The target is a ubiquitin-conjugating enzyme family protein from Trichomonas vaginalis, and the sequence shown may be one domain of it: MNAKRIQMEFKSLNEKSPGRATAEFVEDNINNWNISFPGPAGTPYEGFRIKLHLTLPAKYPHQAPDVRFSPPIFHPNVDENGDICWGEDHYKASMHILDIVQIIIDMLKNPNIEKVRDMEAGKLYAENRPQFDKIVKQKLASTHSKL
The starting design is a nanobody, numbered like the target by simple position along the chain: EVQLLESGGGLVQAGDSLRLSCAASGRTRSINMVGWFRQAPGKEREFVAAILWRKPTTYYADSVKGRFTISRDNAKNTVYLQMNSLKPEDTAIYYCAAVRYVNLLKLFQEEEYEYWGQGTQVTVSS

Predicted structure:
Amino acid sequence: MNAKRIQMEFKSLNEKSPGRATAEFVEDNINNWNISFPGPAGTPYEGFRIKLHLTLPAKYPHQAPDVRFSPPIFHPNVDENGDICWGEDHYKASMHILDIVQIIIDMLKNPNIEKVRDMEAGKLYAENRPQFDKIVKQKLASTHSKL
Amino acid sequence: EVQLLESGGGLVQAGDSLRLSCAASGRTRSINMVGWFRQAPGKEREFVAAILWRKPTTYYADSVKGRFTISRDNAKNTVYLQMNSLKPEDTAIYYCAAVRYVNLLKLFQEEEYEYWGQGTQVTVSS
Repeated sequence: MNAKRIQMEFKSLNEKSPGRATAEFVEDNINNWNISFPGPAGTPYEGFRIKLHLTLPAKYPHQAPDVRFSPPIFHPNVDENGDICWGEDHYKASMHILDIVQIIIDMLKNPNIEKVRDMEAGKLYAENRPQFDKIVKQKLASTHSKL
Repeated sequence: EVQLLESGGGLVQAGDSLRLSCAASGRTRSINMVGWFRQAPGKEREFVAAILWRKPTTYYADSVKGRFTISRDNAKNTVYLQMNSLKPEDTAIYYCAAVRYVNLLKLFQEEEYEYWGQGTQVTVSS
């Protein structure tokens, strides 16, 4: 564990603020981050504050962070528990948390139907975008803050 | 990492029933879908049935619809294939397979499945 690297990444994320994302430590624990950002423009997430919970493993950066939407969102690459397929199989220790956050923001704009976690969301996104958008907004209205 | 272990195969007569089990161990929370494939002598391995790990959704090959039922018991990390009205053409090695991330374009293609059991033999005599 490298506390110096973690503090530098925390500062860098908040300064560069990809997608206007900001981070806070949970209960002063540098290994537990709450990250929030506005839903990307042109998506059904627009107008809501989207939240991630990120946990750094003991072997970070040699093991990828655990990151999930908390609360969960309706999205093809996100399951009912908020767990995300963001491309962990391609993680490298040289990647920073801000890079992972950018990947997740990009995933909200461009779901990957070849790596689906939520089959209902994946099928709707591929086959019935108006219904997909409607369900996204309905679920966010009950669980997330409006901007 | 996920390990899969099939059981319940055997020799039965046409018209009989048999239940296969697929026990999953390891990082089972990462599983999204479990499927059964089979390979008859001299043939390519083919899709039989699949079930989502956390949803009731199931899929069946046309050749087994109405005769086979896939189910799961997530408390036991186990998927079952109930095979009724067995026919000699159901004779095959049956494989359990699992995937973490589903490719909607290739749902039933064996190359999309990441984890495989060693297989269990089912032989149906006439």
All the structures and binding effects described here were computed; none was measured.

The first variant carried I31L+N32V+Y101H. I31 and N32 sit in CDR1, where I31 had no steady contact with the target, while the N32 side chain hydrogen-bonded to the backbone of the target's V116 and R117 and rested against R117. Y101, in CDR3, lay against the target's C85, K115 and R117. Carrying these three swaps, the binder was predicted to attach to the target more firmly, and they became part of the baseline. V32 kept its contact with R117 but lost the hydrogen bonds, H101 kept C85 and K115 but let go of R117, and L31 still touched nothing. The listed contacts shrank, so they don't explain the gain, nor do they say which swap earned it.

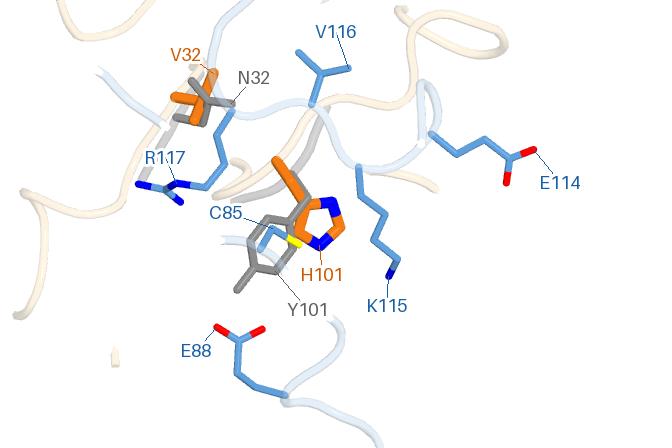
Close-up of Y101H and N32V, with the old side chains in gray, the new ones in orange and the target's residues, including C85, K115, V116 and R117, in blue. Throughout, dashed lines are the polar contacts of just the one model drawn; a bond that most other predictions lack is treated as absent in the text.

The next variant, L105R+Q109A, changed two CDR3 positions. L105 had been lying against the target's I113 and E114; Q109 had no steady contact. The takeaway for this pair was that predicted binding improved, and both swaps were carried forward. R105 still rested on I113 and now formed a salt bridge with the target's E114, while A109 remained out of contact. An arginine facing a glutamate is a plausible source of the gain, though Q109A was never tested apart from it.

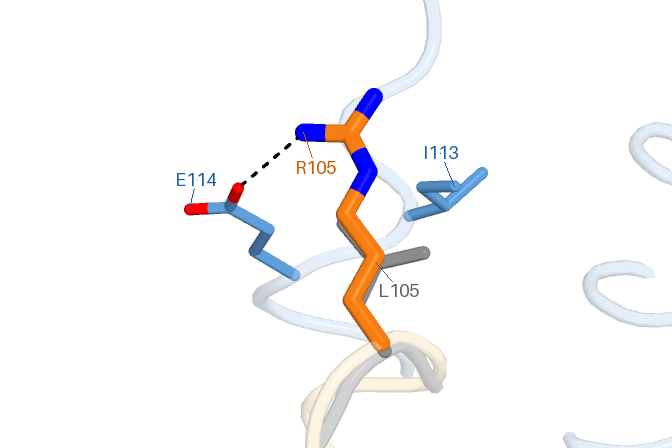
Close-up of L105R beside the target's I113 and E114.

S30N+Y59F came next. S30, in CDR1, offered its backbone for a hydrogen bond to the target's R117, and Y59, in CDR2, made only marginal contact with M119 and K123. The thing to know about this variant is that it was predicted to leave the interaction with the target essentially alone, so the baseline stayed as it was. N30 kept the backbone hydrogen bond, and F59 kept a marginal contact with M119 only. Since the one firm contact here came from the backbone, it is perhaps unsurprising that the new side chains mattered little.

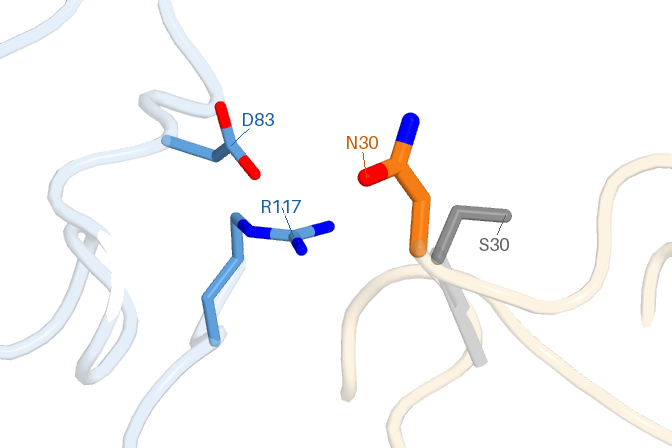
Close-up of S30N, with the target's D83 and R117.

Y113F was a single swap near the end of CDR3, at a tyrosine that made no steady contact with the target. After it, the binder was computed to bind tighter, and F113 joined the baseline. F113 didn't touch the target either. What changed lay elsewhere: the binder's R100 formed a salt bridge with the target's D89, although the binder's own E114 also came near D89, a pairing of like charges. The salt bridge may have helped, but nothing at position 113 itself accounts for the result.

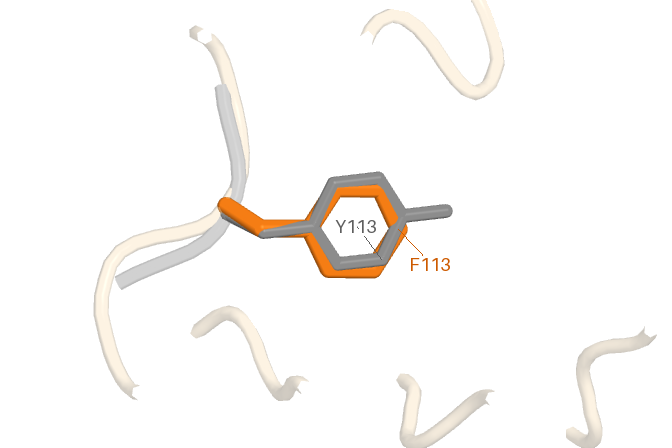
Close-up of Y113F, where no target residue is close enough to be drawn.

L104Q probed the middle of CDR3. L104 paired with the target's I113 through a backbone-to-backbone hydrogen bond, and its side chain nestled against V116, M119 and G122. Carrying Q104, the binder was predicted to attach less firmly, and L104 was retained. The backbone pairing survived, and the glutamine side chain gained hydrogen bonds to the backbone of G122 and K123, but contact with M119 was gone. A salt bridge between the binder's K55 and the target's D118 also appeared. The likely reason for the loss is that a polar amide is a poor substitute for a greasy side chain beside a methionine.

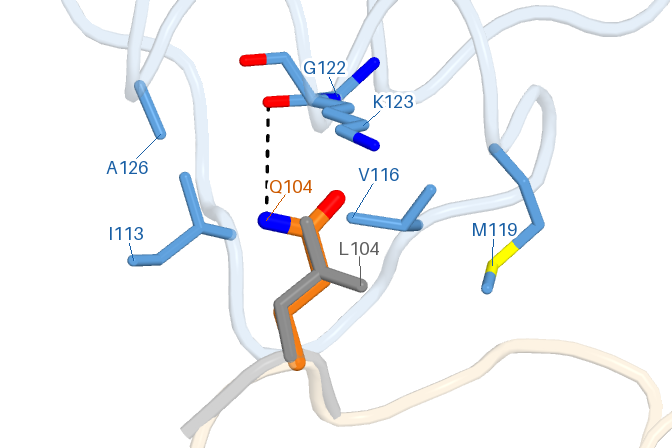
Close-up of L104Q among the target's I113, V116, M119, G122 and K123.

S30Q returned to CDR1, where S30 was still making its backbone hydrogen bond to the target's R117. The takeaway was that predicted binding held steady, and S30 stayed in the baseline. Q30 made the same backbone hydrogen bond and no other steady contact, so its longer side chain seems to have added nothing.

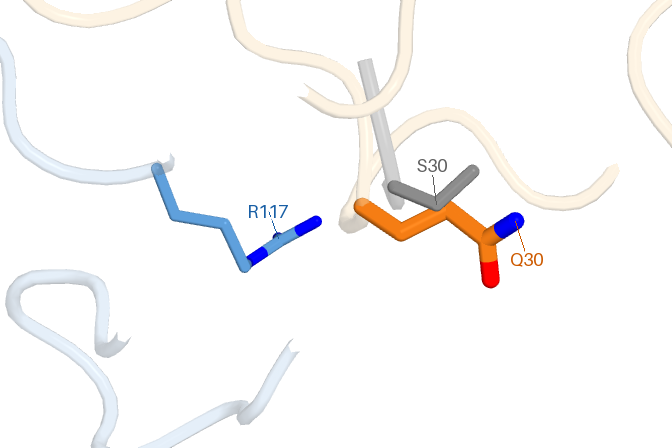
Close-up of S30Q beside the target's R117.

L104F+R105N altered two neighbors in CDR3: L104, with the contacts already described, and R105, which lay against the target's I113 and E114 and held a salt bridge with E114. The variant was predicted to weaken the interaction with the target, and neither swap was kept. F104 kept the backbone pairing and touched more of the target, reaching I113 and K123 as well as V116, M119 and G122. N105 had only a hydrogen bond to E114, and the salt bridge between the binder's R100 and the target's D89 disappeared. Losing two charge pairs may have outweighed the larger ring's extra contact, but the two swaps can't be separated.

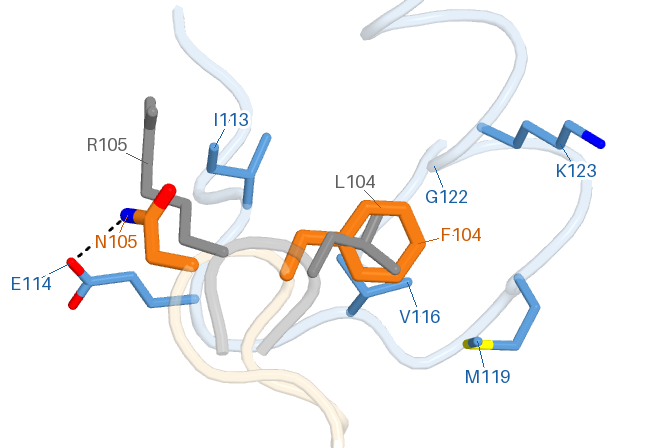
Close-up of L104F and R105N, with target residues including I113, E114, M119 and K123.

L107F lay further along CDR3, where L107 made only glancing contact with the target's M119. After the swap, the binder was expected to bind more loosely, and L107 was retained. F107 actually sat more fully against M119, so the contacts don't explain the loss. One possibility is that the bulkier ring was hard to accommodate.

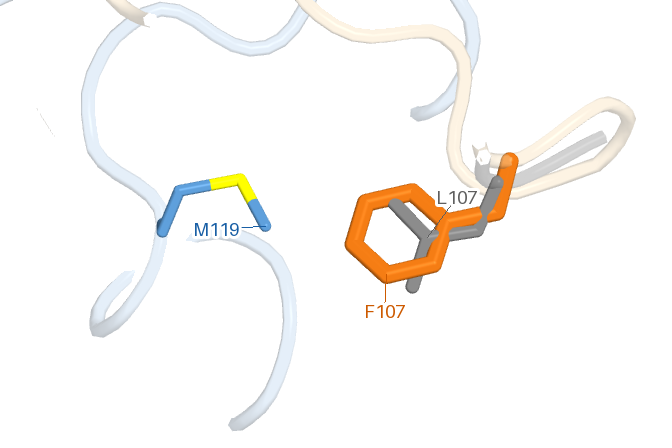
Close-up of L107F beside the target's M119.

S30K+R105E introduced a positive charge in CDR1 and reversed one in CDR3. S30 was contributing its backbone hydrogen bond to the target's R117, and R105 its salt bridge to E114. Carrying both swaps, the binder was predicted to attach with about equal firmness, so the baseline didn't change. K30 kept the backbone hydrogen bond, lay against D83 and formed a salt bridge with D66; the binder's R29 also paired with D66, and its K55 with D118. E105, meanwhile, still rested on I113 but now placed a negative charge near the target's E114. The new charge pairs may have offset that repulsion.

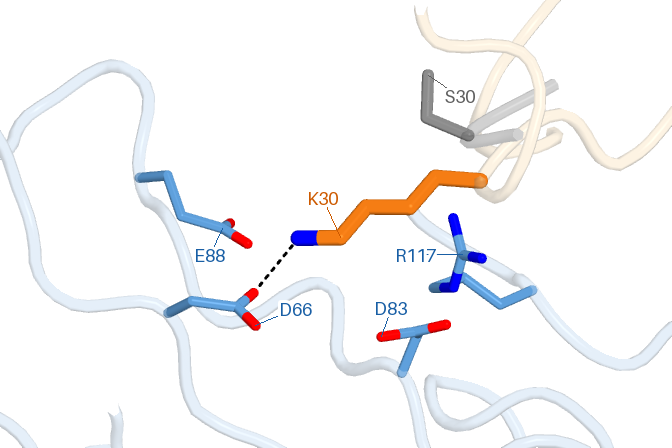
Close-up of S30K, with the target's D66, D83, E88 and R117.

V32A+N103L combined a CDR1 swap with a CDR3 swap. V32 rested against the target's R117, and N103 against its E114. The takeaway was that predicted binding deteriorated badly, and both original residues stayed. The model didn't settle on a trustworthy placement for this variant, so there are no new contacts to interpret. Alanine offers less surface than valine, and leucine is a greasy neighbor for a glutamate, but which of these mattered is unknown.

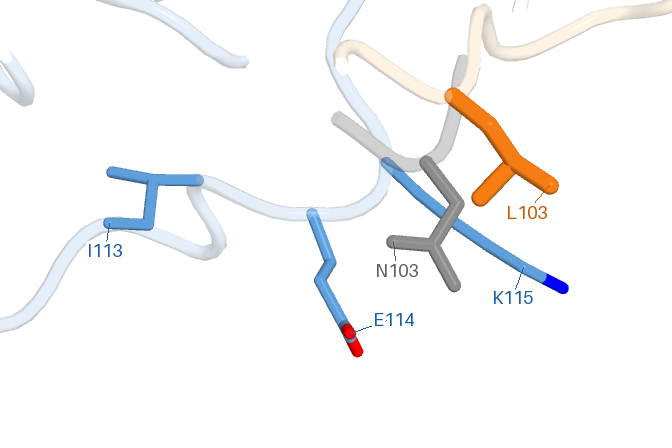
Close-up of N103L, with the target's I113, E114 and K115.

H101V+V102L changed adjacent CDR3 residues. H101 lay against the target's C85 and K115; V102 paired with V116 backbone to backbone and touched M119. This variant was predicted to weaken the interaction with the target, and neither swap was adopted. V101 kept both of its neighbors, and L102 kept M119 while extending its backbone pairing to K115. Elsewhere, K55 gained a salt bridge with the target's E80 and L107 moved onto M119, but R100 lost its salt bridge with D89 and L104 lost its contact with M119. Those two losses may explain the decline, though not which swap caused it.

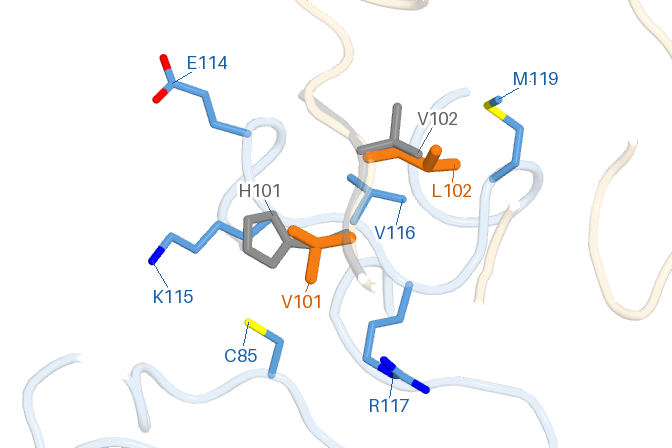
Close-up of V102L and H101V, with target residues including C85, K115, V116 and M119.

S30W+V99A paired a CDR1 swap with one at V99, a CDR3 residue with no steady target contact. S30 again had only its backbone hydrogen bond to the target's R117. After these swaps, the binder was computed to bind tighter, and both entered the baseline. W30 preserved the backbone hydrogen bond and added side-chain contact with D83, while A99 still touched nothing. The tryptophan's large aromatic surface is the likelier contributor, but V99A wasn't tested by itself.

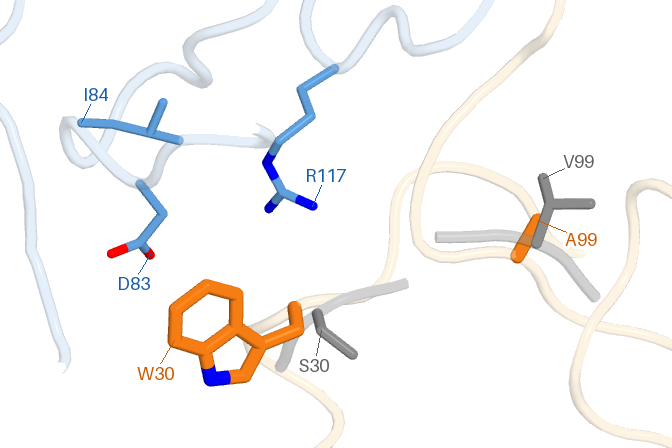
Close-up of S30W and V99A, with the target's D83, I84 and R117.

N103D isolated a single CDR3 position, where N103 rested against the target's E114. Carrying D103, the binder was predicted to attach less firmly, and the asparagine stayed. D103 remained against E114, but now as one negative charge facing another, which probably explains the loss. L104 also let go of I113, even as V102 gained contact with V116 and L107 with M119.

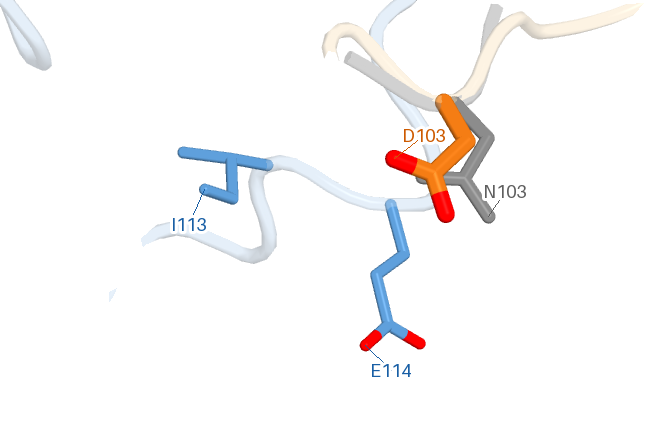
Close-up of N103D beside the target's I113 and E114.

V32I lengthened the CDR1 side chain that rested against the target's R117. The takeaway was that predicted binding held steady, and V32 remained in the baseline. I32 made the same contact. Elsewhere, R54 formed a salt bridge with D79 but also came near the positively charged R117, and K55 paired with D118. The similar size and greasy character of the two side chains fit the lack of change.

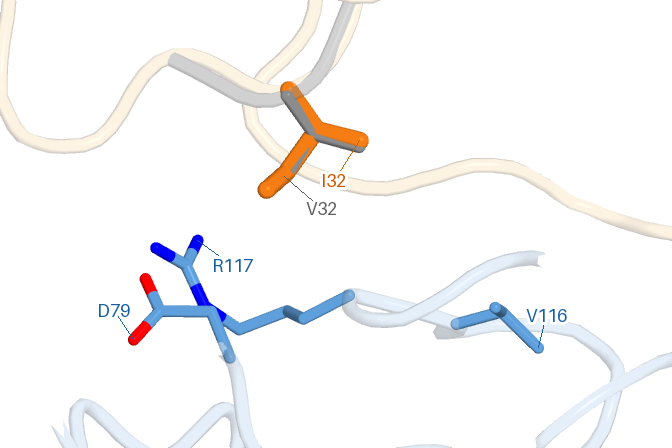
Close-up of V32I, with the target's D79, V116 and R117.

H101Y+N103D touched CDR3 twice. In the baseline, H101 now hydrogen-bonded to the target's K115 and lay against it, while N103 rested against E114. This variant was predicted to weaken the interaction with the target, and neither swap was kept. Y101 contacted C85 and K115 but lost the hydrogen bond, and D103 again sat near E114 with matching charge. Because D103 alone had also been predicted to weaken binding, it probably accounts for at least part of the loss; the tyrosine's share is unclear.

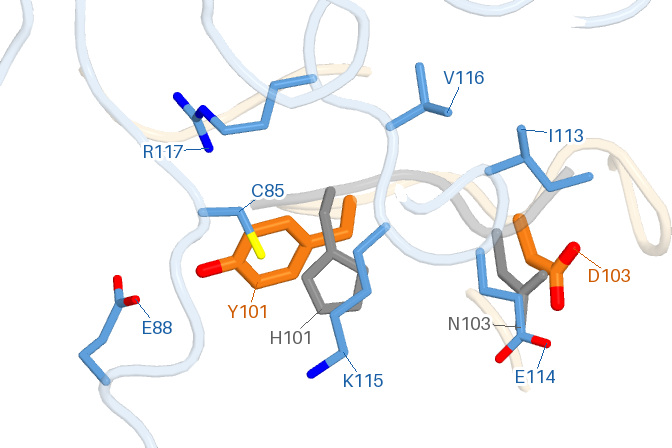
Close-up of H101Y and N103D, with target residues including C85, E114, K115 and R117.

The overall best was therefore the baseline as it stood after S30W+V99A, predicted to bind far better than the starting design. It combines S30W, I31L, N32V, V99A, Y101H, L105R, Q109A and Y113F: EVQLLESGGGLVQAGDSLRLSCAASGRTRWLVMVGWFRQAPGKEREFVAAILWRKPTTYYADSVKGRFTISRDNAKNTVYLQMNSLKPEDTAIYYCAAARHVNLRKLFAEEEFEYWGQGTQVTVSS

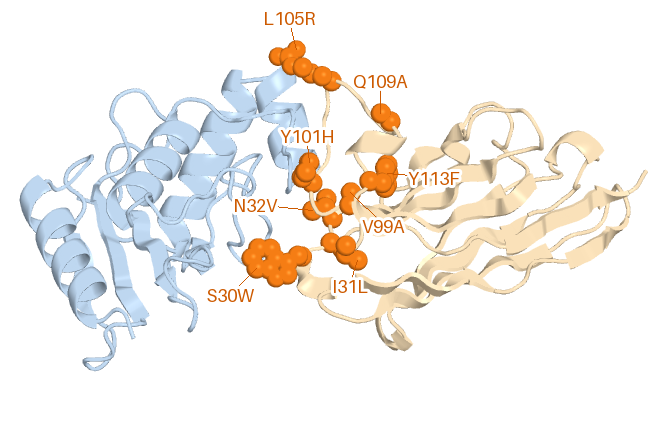
The whole final complex, with the target in pale blue, the binder in pale orange and the side chains that differ from the start shown as orange spheres.

What this target wants, as far as the predictions go, is a CDR3 that runs along its 113–122 stretch. The binder's V102 and L104 anchor it, pairing backbone to backbone with V116 and I113. The predictions favor leucine at 104: glutamine was worse by itself, and phenylalanine was worse alongside R105N. They also favor keeping valine at 102, though leucine there was tried only together with H101V.

Around that core, charge matters. The target's E114 favors a neutral asparagine at 103 and is a natural partner for arginine at 105, although R105E cost nothing overall when S30K came with it. Aspartate at 103 is best avoided. Histidine at 101 looks serviceable beside K115, but every test of that position included other swaps.

In CDR1, position 32 favors a modest greasy side chain against the target's R117, with valine and isoleucine equivalent; alanine appeared only in the variant that fared far worse. Position 30 tolerates many side chains because its hydrogen bond to R117 comes from the backbone, and tryptophan, which also reaches D83, is the favored choice, with the caveat that it arrived with V99A. Finally, more contact isn't always better: phenylalanine at 107 touched more of M119 and was still predicted to bind less well.